The target is the head-to-tail stopper from Stormageddonvirus.

Target sequence: MYIRSCKGHRPPSLTEEIPMNDMMHRPEVSFPLRAIGKGEYEGTKVINGTKVVMNADKSMWAENTWSLHVWTVKADEDGYERYTLIHKSTEWSLKDCRMQAKMIATYEI

Starting antibody Fv, with heavy (H:) and light (L:) chains each numbered sequentially: VH: EVQLVESGGGLVQPGGSLRLSCAASGYTRYLYVFHWVRQAPGKGLEWVGYNRPNSGSTNYNEKFKGRFTISSDKSKNTAYLQMNSLRAEDTAVYYCSRSQSLTPFIYWGQGTLVTVSS VL: DIQMTQSPSSLSASVGDRVTITCRASQAISDFLAWYQQKPGKAPKLLIYSASKLATGVPSRFSGSGSGTDFTLTISSLQPEDFATYYCQEVGVIPFTFGQGTKVEIK

Backbone model:
């Protein structure tokens, strides 16, 4: 089970089914989301050699509802950038978007 | 309600240029992205590119990069498509669309026809 | 680029029929798919997003399903206003690619 197919409050647990010696320890990766407009946040960072763009956008559909989109960006030989969506979620707040962004930056890239 | 009105279409000769406009009105507060999509007569839909006005971020279908430029003016709530070096195969109805994030394309204008012919 | 293939290219149906349109992606795109309806001389209208979620104001006779590479739009009981061309669109990889369209005609 992977994060992008689930509601974004927390990832599916991998705890008791994964032996501790197989568990990957990863240093935390920050992913700042900066305001680009009212209700509109974006971050861009290279993680493990991959350019990543994240957008946190406040939704018009419900109070205190946000969407988080995470793109990986890969350039070809001609410099054309191909964006691939690897995560889409609905979050309850900007704070939750920031938390999810950090989790994805740390564990999914 | 939300309205998108394209303008600037018309007849132009091959090699010519046109600038299309998409003026947005109504409650567009949470519609952060403009898209351009075209449709040749009797054919399907083809995504041209987007602009996110508040960041200036743009992206293009590679097919059009170098000839087409997408921009916007936040103060006018308007997006633009600058088309240069036009060819007959660029003949199409050009739609603008708005999305809350990069997807989905929620609101659409009526389209403006561009005809590239000798 | 992702290739999106719709089937059938056209179909004839009567009011009240159940109509099924399929869309196949050339690579897996999770549920990052939208469906649009377009009537002659009009702009497309969003029907379905995220493969299965109904857009605001769209009648419940429309439904979408699928994930990965195979997607389906279903109209449970066709109405006179549903005679149109339907497009799928992948929204997982730029450039965003539309299917070639499926024309639903009155029988």
């Amino acid at each position: 089970m992977y994060i992008r197919s689930c509601k974004g409050h927390r990832p599916p647990s991998l705890t008791e089914e994964i032996p501790m010696n197989d568990m990957m320890h990863r240093p935390e990766v920050s992913f700042p989301l900066r305001a680009i407009g009212k209700g509109e946040y974006e971050g861009t960072k290279v993680i493990n050699g991959t350019k990543v763009v994240m957008n946190a956008d406040k939704s018009m559909w419900a109070e205190n509802t946000w969407s988080l989109h995470v793109w990986t960006v890969k350039a070809d030989e001609d410099g054309y950038e191909r964006y691939t969506l690897i995560h889409k979620s609905t979050e309850w707040s900007l704070k939750d978007c920031r938390m999810q962004a950090k989790m994805i930056a740390t564990y999914e890239i | 309600e939300v309205q998108l009105v394209e303008s600037g279409g018309g007849l132009v000769q091959p090699g010519g240029s046109l600038r299309l406009s998409c003026a947005a009105s109504g409650y567009t507060r949470y519609l952060y992205v403009f898209h351009w999509v075209r449709q040749a007569p009797g054919k399907g839909l083809e995504w041209v590119g987007y602009n996110r006005p508040n960041s200036g971020s743009t992206n293009y279908n590679e097919k059009f990069k170098g000839r087409f430029t997408i921009s916007s003016d936040k103060s006018k709530n308007t997006a633009y498509l600058q088309m240069n070096s036009l060819r007959a195969e660029d003949t199409a109805v050009y739609y603008c669309s708005r999305s809350q994030s990069l997807t989905p394309f929620i609101y659409w204008g009526q389209g403006t026809l561009v005809t590239v012919s000798s | 680029d992702i290739q999106m293939t719709q089937s059938p290219s056209s179909l004839s149906a009567s009011v009240g029929d159940r109509v099924t349109i399929t869309c196949r992606a050339s690579q897996a795109i999770s549920d990052f798919l939208a469906w649009y309806q377009q009537k002659p001389g009009k702009a497309p209208k969003l029907l379905i997003y995220s493969a299965s979620k109904l857009a605001t104001g769209v009648p419940s006779r429309f439904s979408g399903s699928g994930s990965g590479t195979d997607f389906t739009l279903t109209i449970s009981s066709l109405q006179p206003e549903d005679f149109a061309t339907y497009y799928c669109q992948e929204v997982g990889v730029i450039p965003f690619t539309f299917g070639q369209g499926t024309k639903v005609e009155i029988k």

All structures are computed, and each effect reported comes from a model's assessment of the interface rather than from measurement.

Variant 1 puts threonine in place of H:Tyr30 and tyrosine in place of L:Ile94. H:Tyr30 rests on the target's Lys58, Ser59 and Met60, while L:Ile94 lies against Tyr83 and shares a backbone hydrogen bond with it (unprefixed residues are the target's). Predicted affinity falls sharply. L:Tyr94 keeps its contacts and adds Trp71, but H:Thr30 reaches only Met60. Lost coverage of this loop is a plausible cause, though either swap could be responsible.

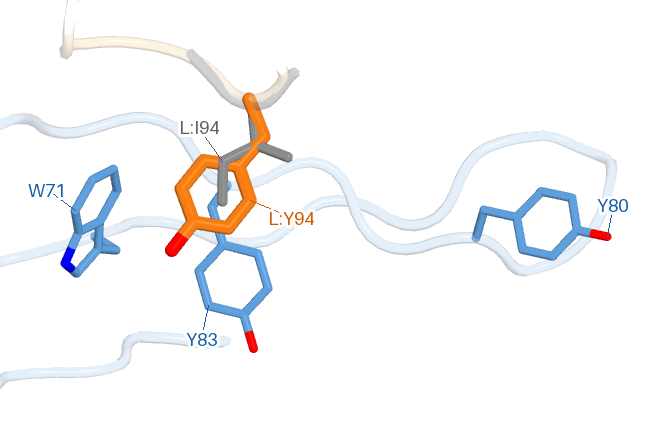
Tyrosine in place of L:Ile94 near Trp71, Tyr80 and Tyr83, with the old side chain gray, the new one orange and target residues blue. The close-ups each come from a single predicted structure, whose polar contacts are dashed; the description keeps to bonds found in a majority of the models.

Variant 2 has phenylalanine in place of H:Tyr30, on the Lys58 to Met60 stretch, and leucine in place of H:Asn54, which hydrogen bonds to Glu40. It is predicted to bind far more weakly. The model cannot place it reliably, so its contacts are unknown. Phenylalanine removes only a hydroxyl, whereas leucine has no donor for Glu40, making the latter the likelier problem.

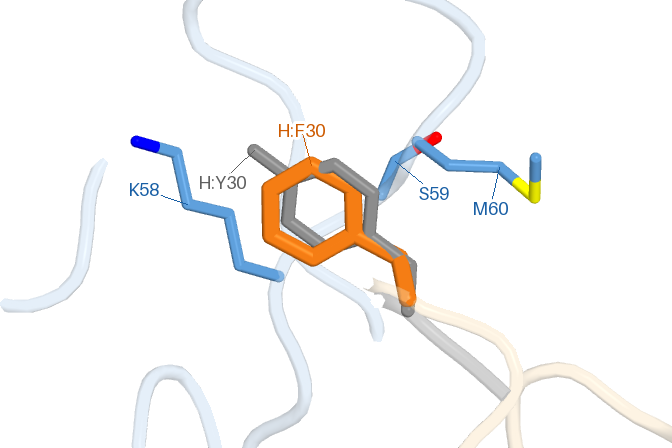
Phenylalanine in place of H:Tyr30, beside Lys58, Ser59 and Met60.

Variant 3 carries asparagine in place of L:Ser30, which has no stable contact, and glutamine in place of L:Gly92, whose backbone pairs with that of Leu85. Predicted affinity rises, and this becomes the parent sequence. L:Asn30 stays clear of the target. L:Gln92 preserves the pairing, lies against Thr84 and Leu85, and adds a hydrogen bond to the Leu85 backbone. The gain probably comes from gripping this strand with a side chain that glycine lacks.

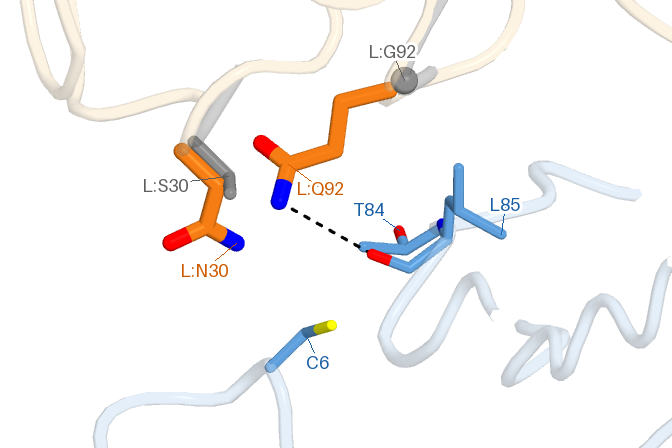
Glutamine in place of L:Gly92 and asparagine in place of L:Ser30, with Cys6, Thr84 and Leu85.

Variant 4 places serine where H:Arg52 forms salt bridges with Glu40 and Asp57, and phenylalanine in place of H:Tyr107, which grazes Met60. Predicted binding is greatly reduced. H:Phe107 settles against Met60, but H:Ser52 holds nothing, and hydrogen bonds from H:Tyr32 to the Lys58 backbone and H:Ser101 to Asp57 disappear. The arginine seems both to balance the acidic pair and to steady its neighbours.

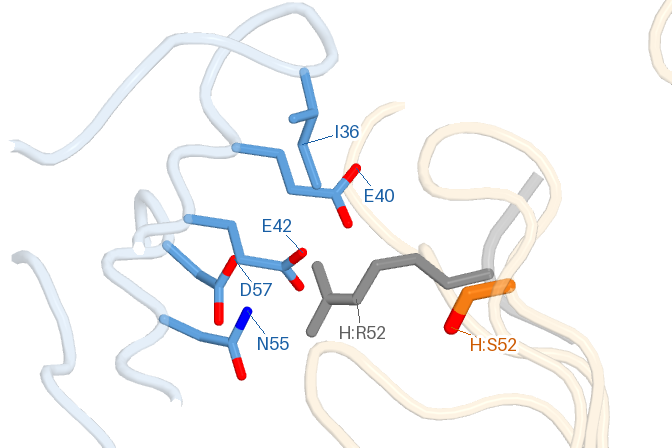
Serine in place of H:Arg52, with Ile36, Glu40, Glu42, Asn55 and Asp57.

Variant 5 introduces tyrosine in place of both H:Leu31, which brushes Met60, and L:Phe96, which rests on Trp71. Predicted affinity is much lower than the parent's. No dependable binding mode emerges, so contacts cannot explain the loss. Extra bulk at H:31 or a buried hydroxyl at L:96 might be responsible.

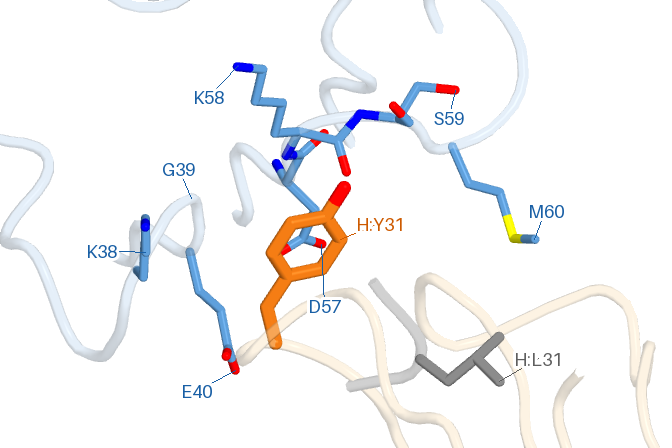
Tyrosine in place of H:Leu31, overlaid on the parent's pose near Lys38 to Glu40 and Asp57 to Met60.

Variant 6 uses phenylalanine in place of H:Tyr50, which just reaches Tyr83, and glutamine in place of H:Arg52, the partner of Glu40 and Asp57. Predicted affinity falls. H:Phe50 has no lasting contact, and H:Gln52 hydrogen bonds to Glu40 alone. The loss is smaller than in the serine variant, which suggests that a long neutral donor partly substitutes for arginine, although the accompanying swaps differ.

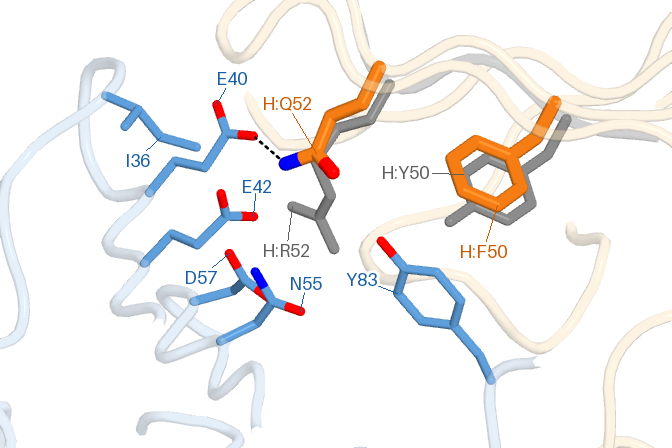
Glutamine in place of H:Arg52 and phenylalanine in place of H:Tyr50, near Glu40, Asp57 and Tyr83.

Variant 7 combines leucine in place of H:Tyr30, which covers Lys58 and Met60, with glycine in place of the salt-bridging H:Arg52. It is predicted to bind much more weakly, and its position on the target is uncertain. Glycine offers the acidic pair nothing, so the result fits the other swaps at H:52, though the leucine may contribute.

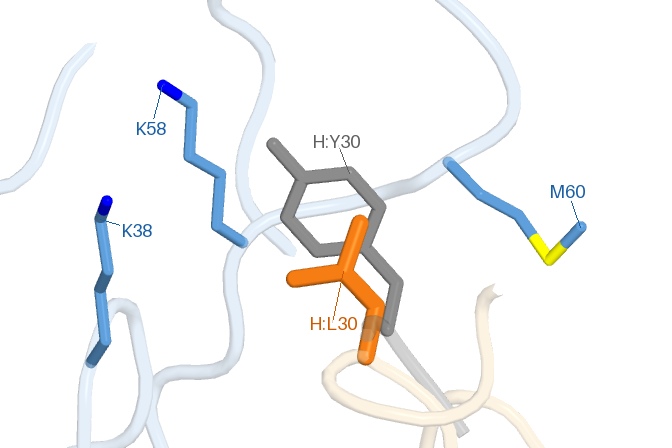
Leucine in place of H:Tyr30, overlaid on the parent's pose beside Lys38, Lys58 and Met60.

Variant 8 has glutamate in place of H:Pro104, which makes no regular contact, and threonine in place of L:Val93, which touches Arg82 and Thr84. Predicted binding is improved, and both swaps enter the parent sequence. L:Thr93 keeps only Arg82, and H:Glu104 has no steady partner. Its neighbour H:Thr103 now hydrogen bonds to His69, while H:Ser101 lets go of Asp57 and His69. Removing the rigid proline may let the loop settle differently.

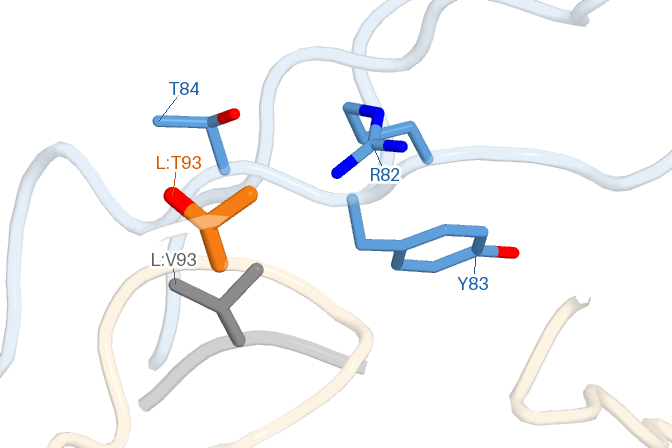
Threonine in place of L:Val93, next to Arg82, Tyr83 and Thr84.

Variant 9 puts arginine in place of H:Asn54, the donor to Glu40, and histidine in place of H:Asn59, which hydrogen bonds to the Glu81 backbone. Predicted affinity drops steeply. H:Arg54 lies on Gly37 and Lys38 instead of pairing with Glu40, and H:His59 moves to Tyr83. Both hydrogen bonds are gone, suggesting that a positive charge is no substitute for a well-placed short amide.

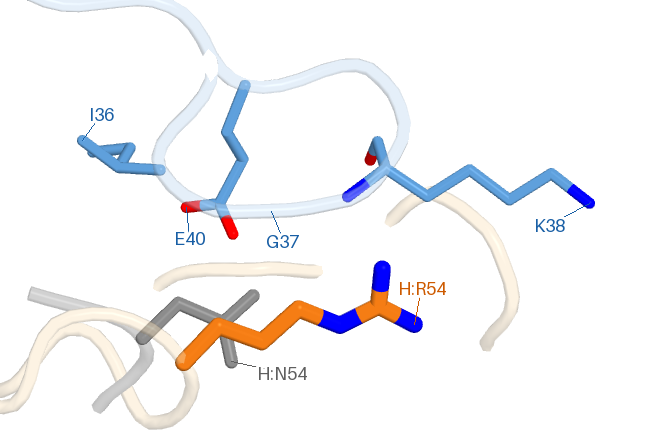
Arginine in place of H:Asn54, with Ile36, Gly37, Lys38 and Glu40.

Variant 10 carries leucine in place of both H:Arg29, which lies against the like-charged Lys38, and H:Asn54, which holds Glu40. Predicted affinity is far lower. H:Leu29 leaves the target, H:Leu54 touches Ile36, and H:Tyr30 loses Lys58 and Met60. Any relief of repulsion appears outweighed, and the missing Glu40 hydrogen bond is a plausible common cause across the swaps at H:54.

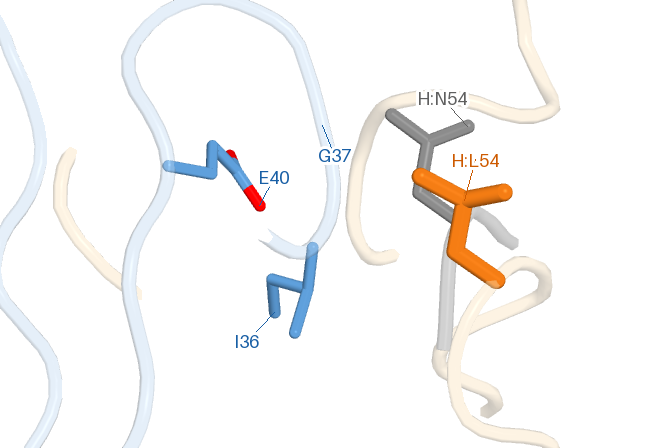
Leucine in place of H:Asn54, near Ile36, Gly37 and Glu40.

Variant 11 pairs leucine in place of H:Tyr30, on Lys58 and Met60, with tryptophan in place of H:Tyr32, which lies on Glu40 and Asp57 and hydrogen bonds to the backbones of Gly39 and Lys58. Predicted binding is reduced. H:Leu30 retains its contacts, and H:Trp32 covers Gly39, Glu40 and Asp57 but forms neither hydrogen bond. The tyrosine hydroxyl probably matters more here than ring size.

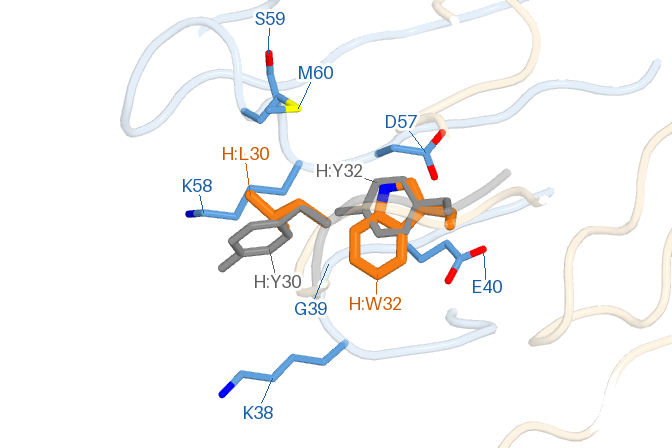
Tryptophan in place of H:Tyr32 and leucine in place of H:Tyr30, with Lys38 to Glu40 and Asp57 to Met60.

Variant 12 restores serine in place of L:Asn30, which is off the interface, and valine in place of L:Thr93, which touches Arg82. Predicted binding is essentially unchanged, and the parent stays. L:Ser30 makes no stable contact, and L:Val93 leans on Thr84 instead. These reversals point to L:Gln92 and H:Glu104 as the likely sources of the earlier gains.

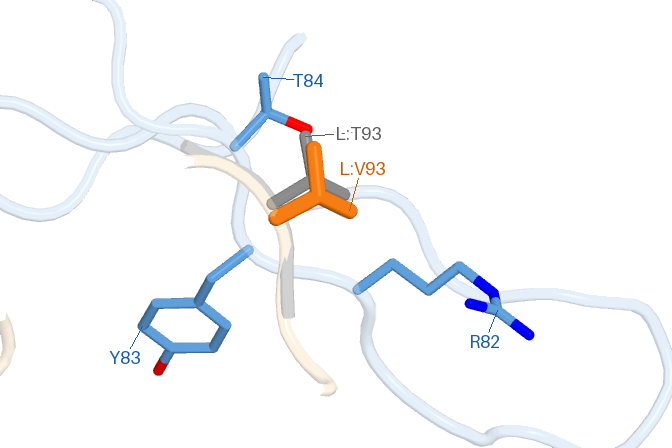
Valine in place of L:Thr93, beside Arg82, Tyr83 and Thr84.

Variant 13 has methionine in place of H:Leu102, which sits on Trp71, and glutamine in place of L:Pro95, at the fringe of Arg82. Predicted affinity is about level, so neither swap is kept. Both new residues reproduce the old contacts. Trp71 seems to accept either aliphatic side chain.

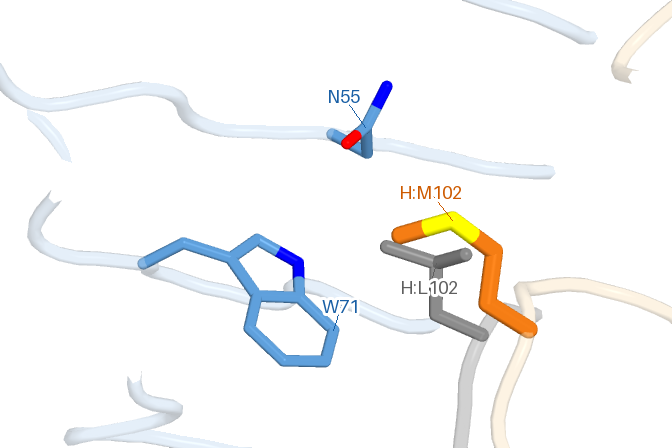
Methionine in place of H:Leu102, with Asn55 and Trp71.

Variant 14 brings valine in place of H:Ile106, which touches Trp61, and glutamate in place of L:Val91, which only skims Trp71 and Leu85. It is predicted to bind more tightly and becomes the parent sequence. L:Glu91 forms a salt bridge with Lys88, H:Val106 meets both Met60 and Trp61, and H:Ser101 regains its hydrogen bond to Asp57. The charge pair and a closer fit to the loop could each help, and their shares cannot be separated.

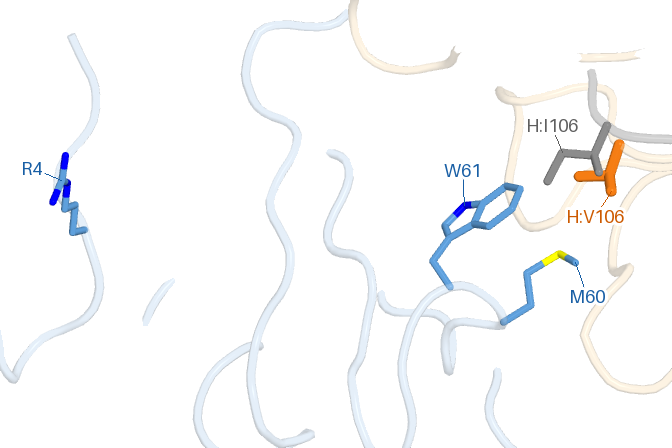
Valine in place of H:Ile106, near Arg4, Met60 and Trp61.

Variant 15 puts threonine in place of H:Ser101, which hydrogen bonds to Asp57 and touches His69, and proline in place of L:Phe32, which spans Leu85 and Lys88. Predicted affinity falls a long way. H:Thr101 keeps His69 but loses Asp57, and L:Pro32 reaches only Leu85. The added methyl may misalign the hydroxyl, while proline cannot cover the lysine's aliphatic stem as the aromatic ring does.

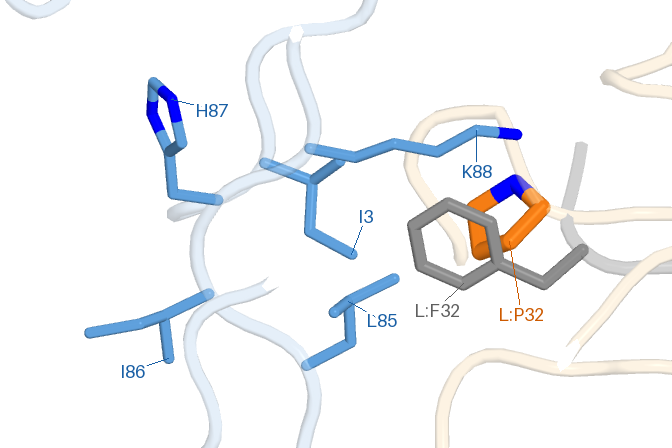
Proline in place of L:Phe32, with Ile3 and Leu85 to Lys88.

Variant 16 uses asparagine in place of L:Phe32, over Leu85 and Lys88, and tryptophan in place of L:Gln92, which grips Thr84 and Leu85. Predicted binding is strongly reduced. L:Asn32 hardly reaches either residue. L:Trp92 keeps Thr84 and the backbone pairing but loses the side-chain hold on Leu85. Leaving Leu85 and Lys88 poorly covered probably accounts for much of the loss.

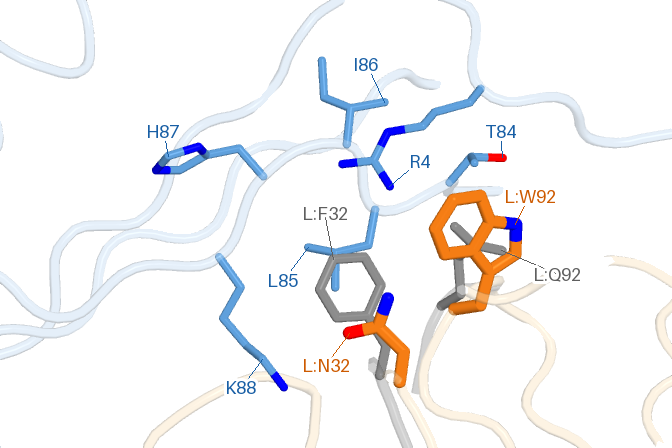
Tryptophan in place of L:Gln92 and asparagine in place of L:Phe32, with Arg4 and Thr84 to Lys88.

The best design overall is variant 14, carrying H:Glu104, H:Val106, L:Asn30, L:Glu91, L:Gln92 and L:Thr93. Its predicted affinity is far higher than at the start, and its interface is modelled with confidence. Here H:Glu104 also forms a salt bridge with Lys88 and hydrogen bonds to Trp61.

Final sequence: VH: EVQLVESGGGLVQPGGSLRLSCAASGYTRYLYVFHWVRQAPGKGLEWVGYNRPNSGSTNYNEKFKGRFTISSDKSKNTAYLQMNSLRAEDTAVYYCSRSQSLTEFVYWGQGTLVTVSS VL: DIQMTQSPSSLSASVGDRVTITCRASQAINDFLAWYQQKPGKAPKLLIYSASKLATGVPSRFSGSGSGTDFTLTISSLQPEDFATYYCQEEQTIPFTFGQGTKVEIK

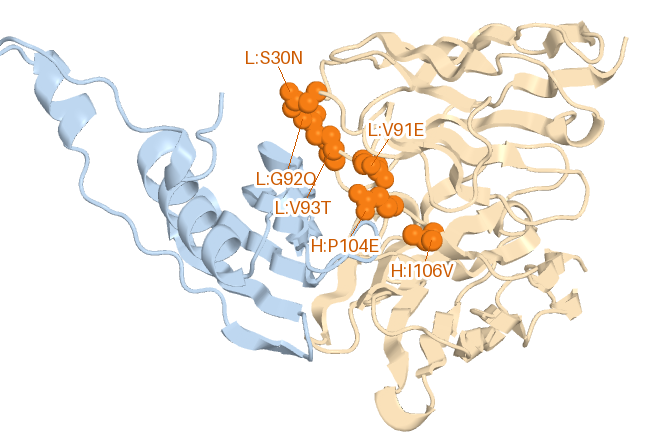
The final complex, with the target pale blue, the binder pale orange and side chains that differ from the start as orange spheres.

Because the swaps come in pairs, preferences at single positions remain inferences. At the target's acidic Glu40 and Asp57, the predictions favor arginine at H:52, supported by short hydrogen-bond donors, H:Asn54 and H:Ser101. They favor tyrosine at H:32 for the nearby backbone, and H:Tyr30 and H:Val106 along Lys58 to Trp61. Trp71 suits nonpolar partners, with leucine or methionine at H:102 and phenylalanine at L:96. The strand from Tyr83 to Lys88 is best served by backbone pairing through L:92 and L:94, glutamine at L:92, an aromatic ring at L:32, and glutamates at L:91 and H:104 facing Lys88. L:30, L:93 and L:95 appear tolerant. The predictions argue against removing the charge at H:52, shrinking L:Phe32, or trading a well-placed hydrogen bond for bulk or hydrophobicity.